# Mutating an antibody Fv against a cyanobacterial PH domain-containing protein

The starting design was an antibody Fv that had no reliably predicted position on its target, a PH domain-containing protein from Cyanobacteriota (possibly a single domain of it).

Target: MVFKVTSPKFEQEFERWTDALEQAKELVPDCKGIFQEVRILEDGELVWVKDRFHRYPQFMGPGTYNRLARLFLQEDMEAEQVKQDDAS

Starting design: VH: EVQLVQSGAEVKKPGSSVKVSCKASGGSFSDSIFSWVRQAPGQGLEWMGVISPSLGIINYAQKFQGRVTITADESTSTAYMELSSLRSEDTAVYYCARILNGKDYMTYWGQGTLVTVSS VL: NFMLTQPHSVSESPGKTVTISCTRSSGSIDDPWVQWYQQRPGSAPTTVIYEDDKRPSGVPDRFSGSIDSSSNSASLTISGLKTEDEADYYCQSDDGSTKYIVFGGGTKLTVL

Predicted complex (target, then binder):
């Protein structure tokens, strides 16, 4: 499974969704025009799009639910880490 | 070479519809965004709407919502704008404009199509 | 939505410099970018400035664009005016949230 991250001046492939998503989030602030966006393609199919002007990405195509679930799981794990750090 | 060639001038009666075509050559058609802009005689440029063929994303100016339909046919590399319920005020030159992938401005303009609405 | 306000007309002599203003009524002129289009009589518009201050290939360097955040305006400056610069000029910007494209009212440049 290959995830390709693209933006106006960037293109790179990743084997893991979480690596592709991390890179894509870092690129969003550089998309200054209203039609500039960061895209993630899974095996050539567009599955994730984000521009700078909207708070949330758009998830597309097969597996949209699974990608959202992965995102929420990552957020839950991060929230648990913060709680553990505070308690220590 | 990128080019936009529009269909010829049309004379229409009030209440009818017009469909203007915009044949694109060069570059990736599906990765481009197509915008429609009109200009009434002696007036400025007025944005009508935009389509991204690859995503099927369509956005219309509020003034034209409900009367305008913008489409694209990837197999012929042609964008279309259809304006219904024509009035004399719709007499104008209609332009298509192409926004190339990675750009955020109207990179190329078609030659314009004069639509005259008269009885 | 917002409006972009341009002077209706400007004039200047050949060889001189003219500046055409474009004032945004609400939201910031800084974001998104401003474009400028030239339209000669009977012709389709062409782009002379994009992304605030960049020139497409083939546009002379005597055309320049700038942004003034304090007055919430953009400017097109044409130095070394030539009679061929006589045209209508339109600024354009965008509403990022609605993805609407907005044109200014246009400015007729006369070179005398």

All structures and binding effects described here were computed, and none was measured. H: and L: mark the binder's heavy and light chains, each numbered sequentially; unprefixed residues belong to the target.

## 1. H:p.Ile33Asp/L:p.Asp31Ile/L:p.Pro32Leu

Without a settled starting pose, these CDR-H1 and CDR-L1 residues had no assignable contacts. On a quick pass, the mutations seemed to hurt predicted binding. The variant also lacked a dependable pose, so contacts could not explain the decline.

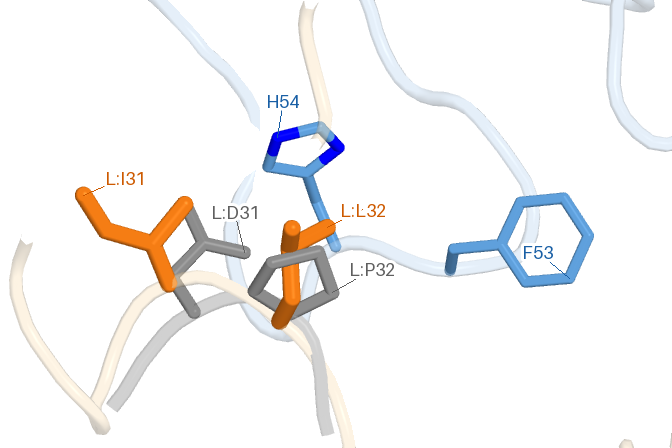
L:p.Asp31Ile/L:p.Pro32Leu near Phe53 and His54, with the old binder overlaid on the new pose (old side chains gray, new orange, target blue). Dashes in these pictures mark polar contacts in a single prediction; a bond that most other predictions lack is treated as absent in the text.

## 2. L:p.Trp33Tyr/L:p.Lys99Arg

Framework residue L:Trp33 and CDR-L3 residue L:Lys99 likewise had no assignable partners. The variant's predicted grip was tighter than before, and it became the running best.

A pose emerged with L:Tyr33 against Lys32 and Gly33. L:Arg99 formed a salt bridge with Asp51, hydrogen-bonded to the Ile34 backbone and touched Ile34, Phe35 and Phe53. Arginine's broad guanidinium group may have helped span these two loops, though either mutation could have driven the gain.

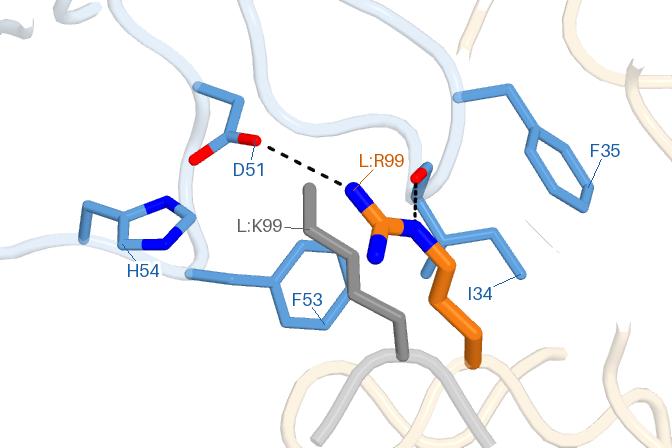
L:p.Lys99Arg beside Ile34, Phe35, Asp51 and Phe53.

## 3. L:p.Pro32Val/L:p.Tyr33Leu/L:p.Arg99Gln

L:Pro32 had touched Lys32 and bonded to it through its own backbone, L:Tyr33 had covered Lys32 and Gly33, and L:Arg99 had paired with Asp51. Once these mutations were made, the modelled interaction was undermined. No reliable pose remained, plausibly because an aromatic surface and a complementary charge disappeared together.

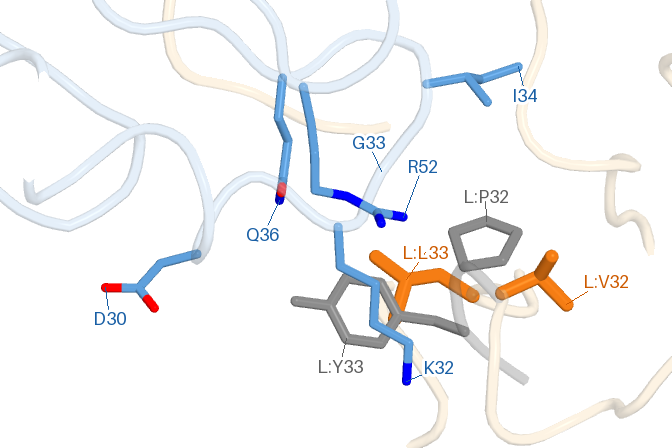
L:p.Pro32Val/L:p.Tyr33Leu near Lys32, Gly33 and Arg52.

## 4. H:p.Gly102Ser/H:p.Lys103Pro/L:p.Asp31Asn

In CDR-H3, H:Gly102 had grazed Pro8 and Gln36, while H:Lys103 had no steady partner. L:Asp31 had formed a salt bridge with Arg52. Versus the running best, the variant was predicted to bind far better, and all three mutations were carried forward.

H:Ser102 hydrogen-bonded to the Pro8 backbone, the H:Pro103 backbone to Lys9, and L:Asn31 to Arg52. Phe35 gained contacts with H:Leu55, H:Ile57 and H:Asn101 but lost H:Ile99, and L:Pro32 left Lys32. Replacing glycine and introducing proline may have stiffened CDR-H3, which also shed a positive charge near Lys9.

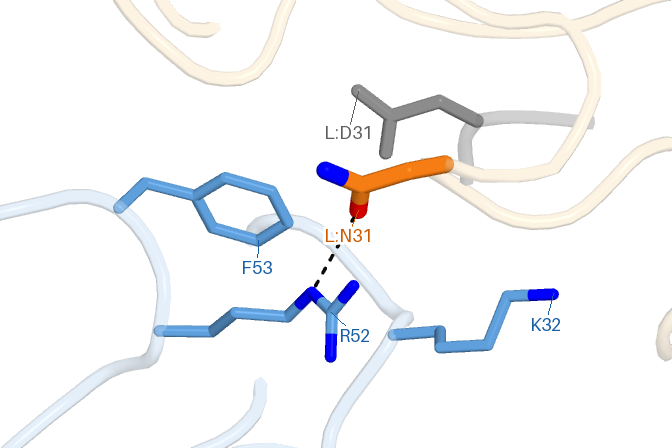
L:p.Asp31Asn beside Lys32, Arg52 and Phe53.

## 5. H:p.Ser102Asp/L:p.Asp30Glu/L:p.Arg99Phe

H:Ser102 had bonded to Pro8, the backbone of L:Asp30 in CDR-L1 to Lys32, and L:Arg99 to Ile34 and Asp51. This variant was predicted to bind far less tightly than the running best. Its placement became uncertain. Phenylalanine's inability to replace arginine's salt bridge or side-chain hydrogen bonds was one likely contributor.

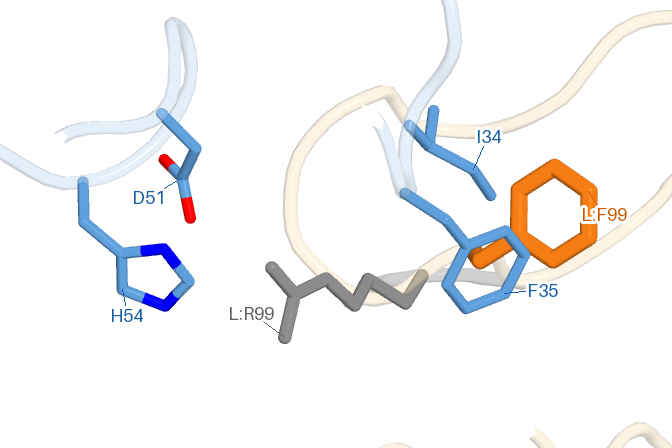
L:p.Arg99Phe overlaid on the earlier pose near Ile34, Phe35 and Asp51.

## 6. H:p.Pro103Lys/L:p.Asp94Tyr/L:p.Arg99Lys

The H:Pro103 backbone had bonded to Lys9. In CDR-L3, L:Asp94 had touched Ile34, and L:Arg99 had engaged Ile34, Phe35 and Asp51. Computed binding by the variant trailed that of the running best.

L:Tyr94 and L:Lys99 kept those contacts, but H:Lys103 only brushed Lys9 and Gln36. Although H:Tyr105 and L:Ser97 gained contacts, the H:Asp104 salt bridge to Lys9 vanished, along with hydrogen bonds from H:Ser102 and L:Asp30. This suggested that proline had helped organize CDR-H3.

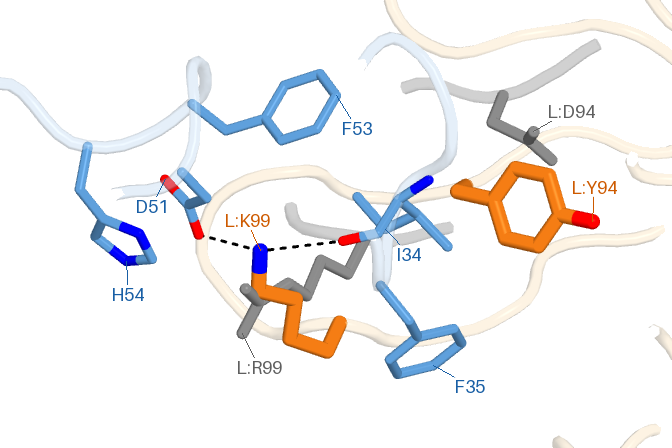
L:p.Asp94Tyr/L:p.Arg99Lys near Ile34, Phe35 and Asp51.

## 7. H:p.Asn101Met/L:p.Tyr33Lys

H:Asn101 in CDR-H3 had touched and hydrogen-bonded to Phe35 and Gln36. L:Tyr33 had rested on Lys32 and Gly33, bonding backbone to backbone with Lys32. At first look, the pair seemed to hurt predicted binding badly. No trustworthy pose was found. The new lysine may have repelled Lys32, and methionine may have been too long for its site.

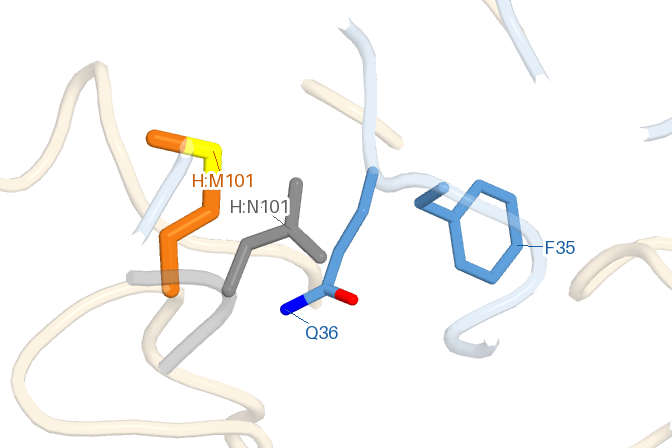
H:p.Asn101Met overlaid on the earlier pose beside Phe35 and Gln36.

## 8. H:p.Asn101Asp/H:p.Pro103Gln

H:Asn101 had engaged Phe35 and Gln36, and H:Pro103 had engaged Lys9. The variant's modelled grip was far looser than before.

H:Asp101 made no lasting contact. H:Gln103 reached Pro8, Gln36, Glu37 and Arg39, but H:Ser102 lost Pro8 and H:Asp104 lost its Lys9 salt bridge. The loop had apparently shifted, and its new contacts did not compensate.

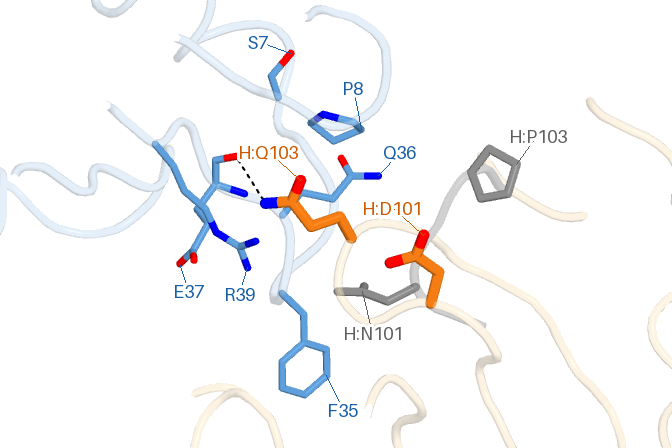
H:p.Asn101Asp/H:p.Pro103Gln near Pro8, Phe35, Gln36 and Arg39, with the old binder overlaid on the new pose.

## 9. H:p.Pro103Gly/L:p.Asn31Ile

H:Pro103 had bonded to Lys9 and L:Asn31 to Arg52. With both replaced, the predicted interaction was severely undermined. The pose was unresolved. Glycine probably loosened CDR-H3, while isoleucine offered Arg52 no side-chain hydrogen bond.

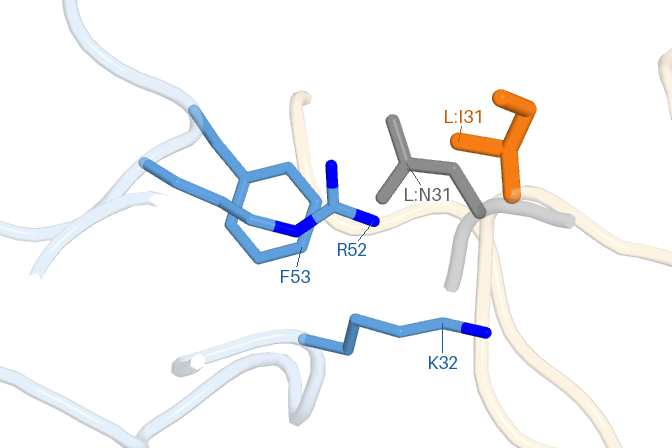
L:p.Asn31Ile near Lys32, Arg52 and Phe53.

## 10. H:p.Val50Ala/H:p.Asn101His

H:Val50 in CDR-H2 and H:Asn101 had both lain against Phe35. Versus the running best, the variant was expected to bind worse.

H:Ala50 and H:Ile57 lost touch with Phe35. H:His101 still met Phe35 and bonded to Gln36, but made no bond to the Phe35 backbone. Thinner hydrophobic packing around that ring was a plausible cause.

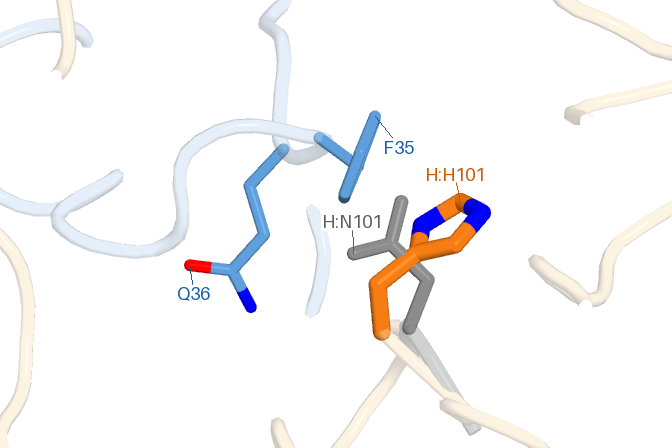
H:p.Asn101His beside Phe35 and Gln36.

## 11. H:p.Ile33Asp/H:p.Ile57Lys/H:p.Asp104Asn

H:Ile33 in CDR-H1 and H:Ile57 in CDR-H2 had contacted Phe35, while H:Asp104 in CDR-H3 had paired with Lys9. In the prediction, this variant bound far less tightly than the running best. It could not be placed reliably. Charges beside a hydrophobic ring and removal of a salt bridge were both probably costly.

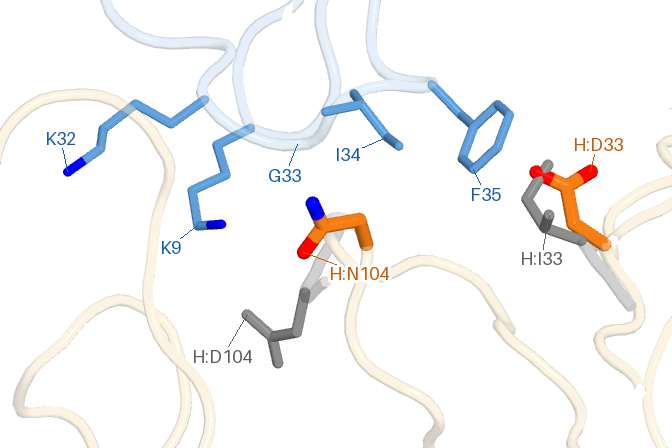
H:p.Ile33Asp/H:p.Asp104Asn overlaid on the earlier pose near Lys9 and Phe35.

## 12. L:p.Asp30Tyr/L:p.Tyr33Asp

Both old residues had bonded to Lys32 through their backbones, and L:Tyr33 had also covered Lys32 and Gly33. Predicted binding fell far behind that of the running best. No clear pose survived, perhaps because aspartate could not supply the tyrosine ring's packing surface.

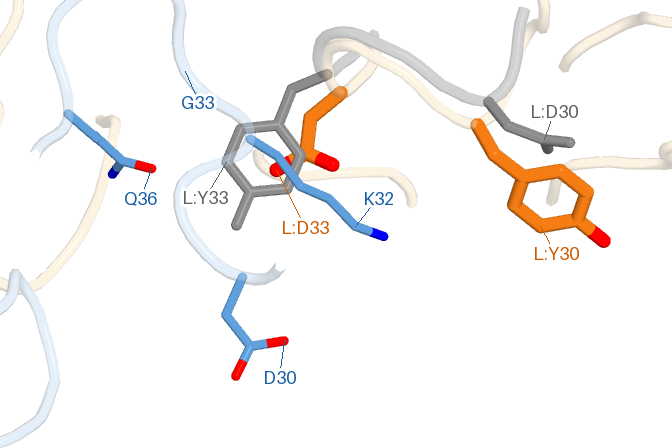
L:p.Asp30Tyr/L:p.Tyr33Asp near the target's Asp30, Lys32 and Gly33.

## 13. L:p.Asp52Gly/L:p.Arg99Thr

L:Asp52 in CDR-L2 had formed a salt bridge with Lys32, and L:Arg99 another with Asp51. A quick pass indicated a large loss of predicted binding. The pose became indeterminate, most likely because neither replacement could maintain its charge pair.

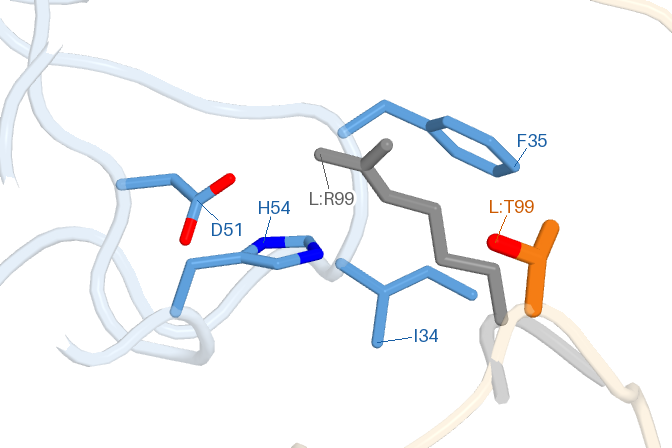
L:p.Arg99Thr overlaid on the earlier pose near Ile34, Phe35 and Asp51.

## 14. H:p.Asn101Thr/L:p.Asn31Tyr

H:Asn101 had hydrogen-bonded to Phe35 and Gln36, and L:Asn31 to Arg52. The variant's computed grip was tighter than before, making it the running best.

L:Tyr31 lay against Arg52 and Phe53 and exchanged hydrogen bonds with Arg52. H:Thr101 kept the Phe35 packing and Gln36 bond without bonding to the Phe35 backbone, so that bond appeared dispensable. H:Tyr105 gained a bond to Ile34 and L:Ser97 to His54, while L:Pro32 and L:Arg99 stopped packing against Ile34. Tyrosine's added surface may have helped, but neither mutation was tested alone.

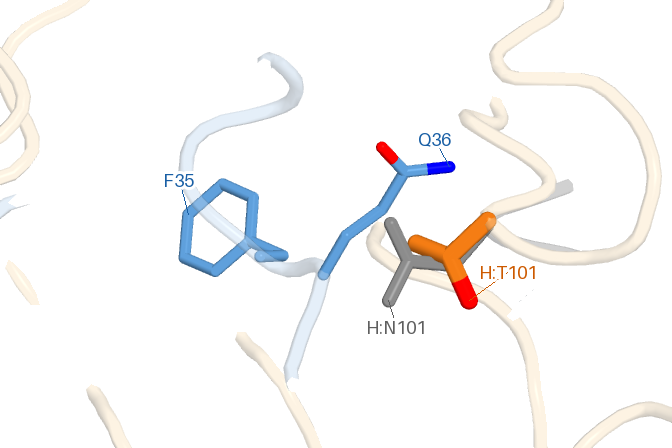
H:p.Asn101Thr beside Phe35 and Gln36.

## 15. L:p.Asp52Tyr/L:p.Asp94Met

L:Asp52 had paired with Lys32, and L:Asp94 had touched Ile34. Once both were changed, the modelled interaction was greatly weakened. No convincing pose remained. Losing the Lys32 salt bridge was again a suspect, as was crowding beside Ile34.

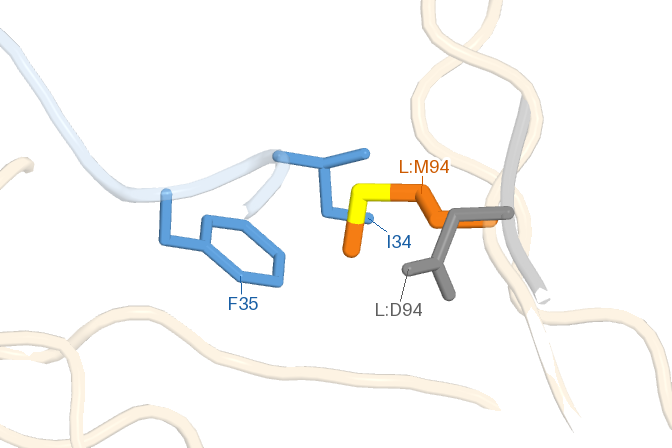
L:p.Asp94Met overlaid on the earlier pose beside Ile34 and Phe35.

## 16. H:p.Ile33Arg/L:p.Tyr33Asp/L:p.Ser97Arg

H:Ile33 had touched Phe35, L:Tyr33 had covered Lys32 and Gly33, and the backbone of L:Ser97 in CDR-L3 had bonded to His54. Versus the running best, predicted binding was far worse. The variant had no settled placement, plausibly because charged groups replaced two packing side chains.

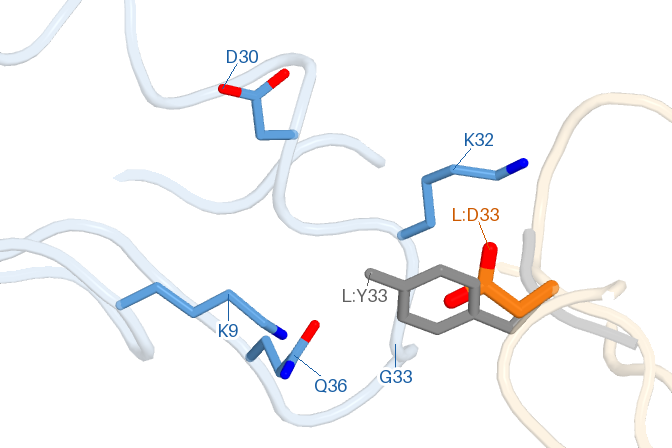
L:p.Tyr33Asp overlaid on the earlier pose near Lys9, Lys32 and Gly33.

## 17. H:p.Thr101Asp/H:p.Asp104Asn/L:p.Asp94Tyr

H:Thr101 had contacted Phe35 and Gln36, H:Asp104 had paired with Lys9, and L:Asp94 had touched Ile34. This variant was predicted to bind less tightly than the running best.

L:Tyr94 bonded to the backbone from Lys32 to Ile34 and reached Phe53, and other packing appeared around Ile34 and Phe35. However, H:Asp101 held only Gln36, H:Asn104 scarcely reached Lys9, H:Pro103 lost its Lys9 bond, and H:Tyr105 left Phe35 and Gln36. The CDR-H3 losses apparently outweighed the gains.

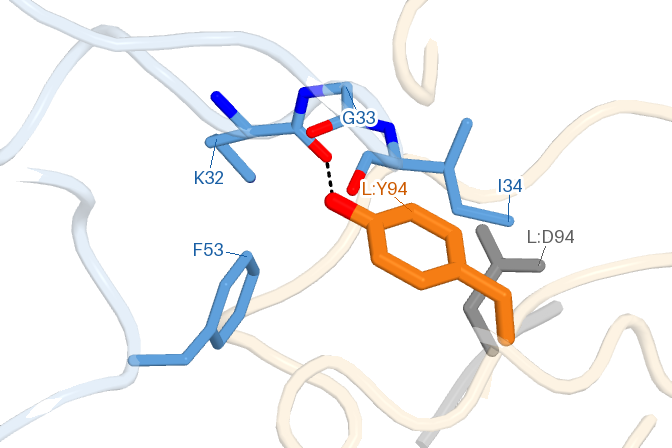
L:p.Asp94Tyr beside Lys32, Gly33, Ile34 and Phe53.

## The final design and the target's preferences

Variant 14 was the overall best, carrying H:p.Asn101Thr/H:p.Gly102Ser/H:p.Lys103Pro/L:p.Asp31Tyr/L:p.Trp33Tyr/L:p.Lys99Arg. It was predicted to bind far better than the start, with moderate confidence in its interface.

Final design: VH: EVQLVQSGAEVKKPGSSVKVSCKASGGSFSDSIFSWVRQAPGQGLEWMGVISPSLGIINYAQKFQGRVTITADESTSTAYMELSSLRSEDTAVYYCARILTSPDYMTYWGQGTLVTVSS VL: NFMLTQPHSVSESPGKTVTISCTRSSGSIDYPYVQWYQQRPGSAPTTVIYEDDKRPSGVPDRFSGSIDSSSNSASLTISGLKTEDEADYYCQSDDGSTRYIVFGGGTKLTVL

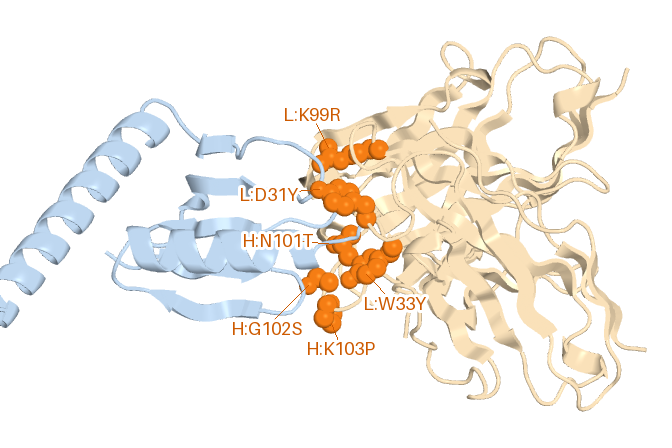
The final complex, with the target pale blue, the binder pale orange and the side chains changed from the start as orange spheres.

Because mutations always came in groups, preferences at single positions remained inferences. The predictions favored surrounding Phe35 with hydrophobic or aromatic side chains (H:Ile33, H:Val50, H:Leu55 and H:Tyr105) and a small, neutral, polar one, H:Thr101. At Pro8 and Lys9, they favored a hydrogen-bonding H:Ser102 and a rigid H:Pro103. Tyrosine suited both L:33, against Lys32 and Gly33, and L:31, against Arg52 and Phe53. Complementary charges completed the site, with H:Asp104 and L:Glu51 meeting Lys9, L:Asp52 meeting Lys32, and L:Arg99 meeting Asp51.

The predictions disfavored variants that put charge into the heavy-chain packing around Phe35, trimmed that packing, replaced H:Pro103, stripped the ring from L:33 or neutralized a salt-bridge partner.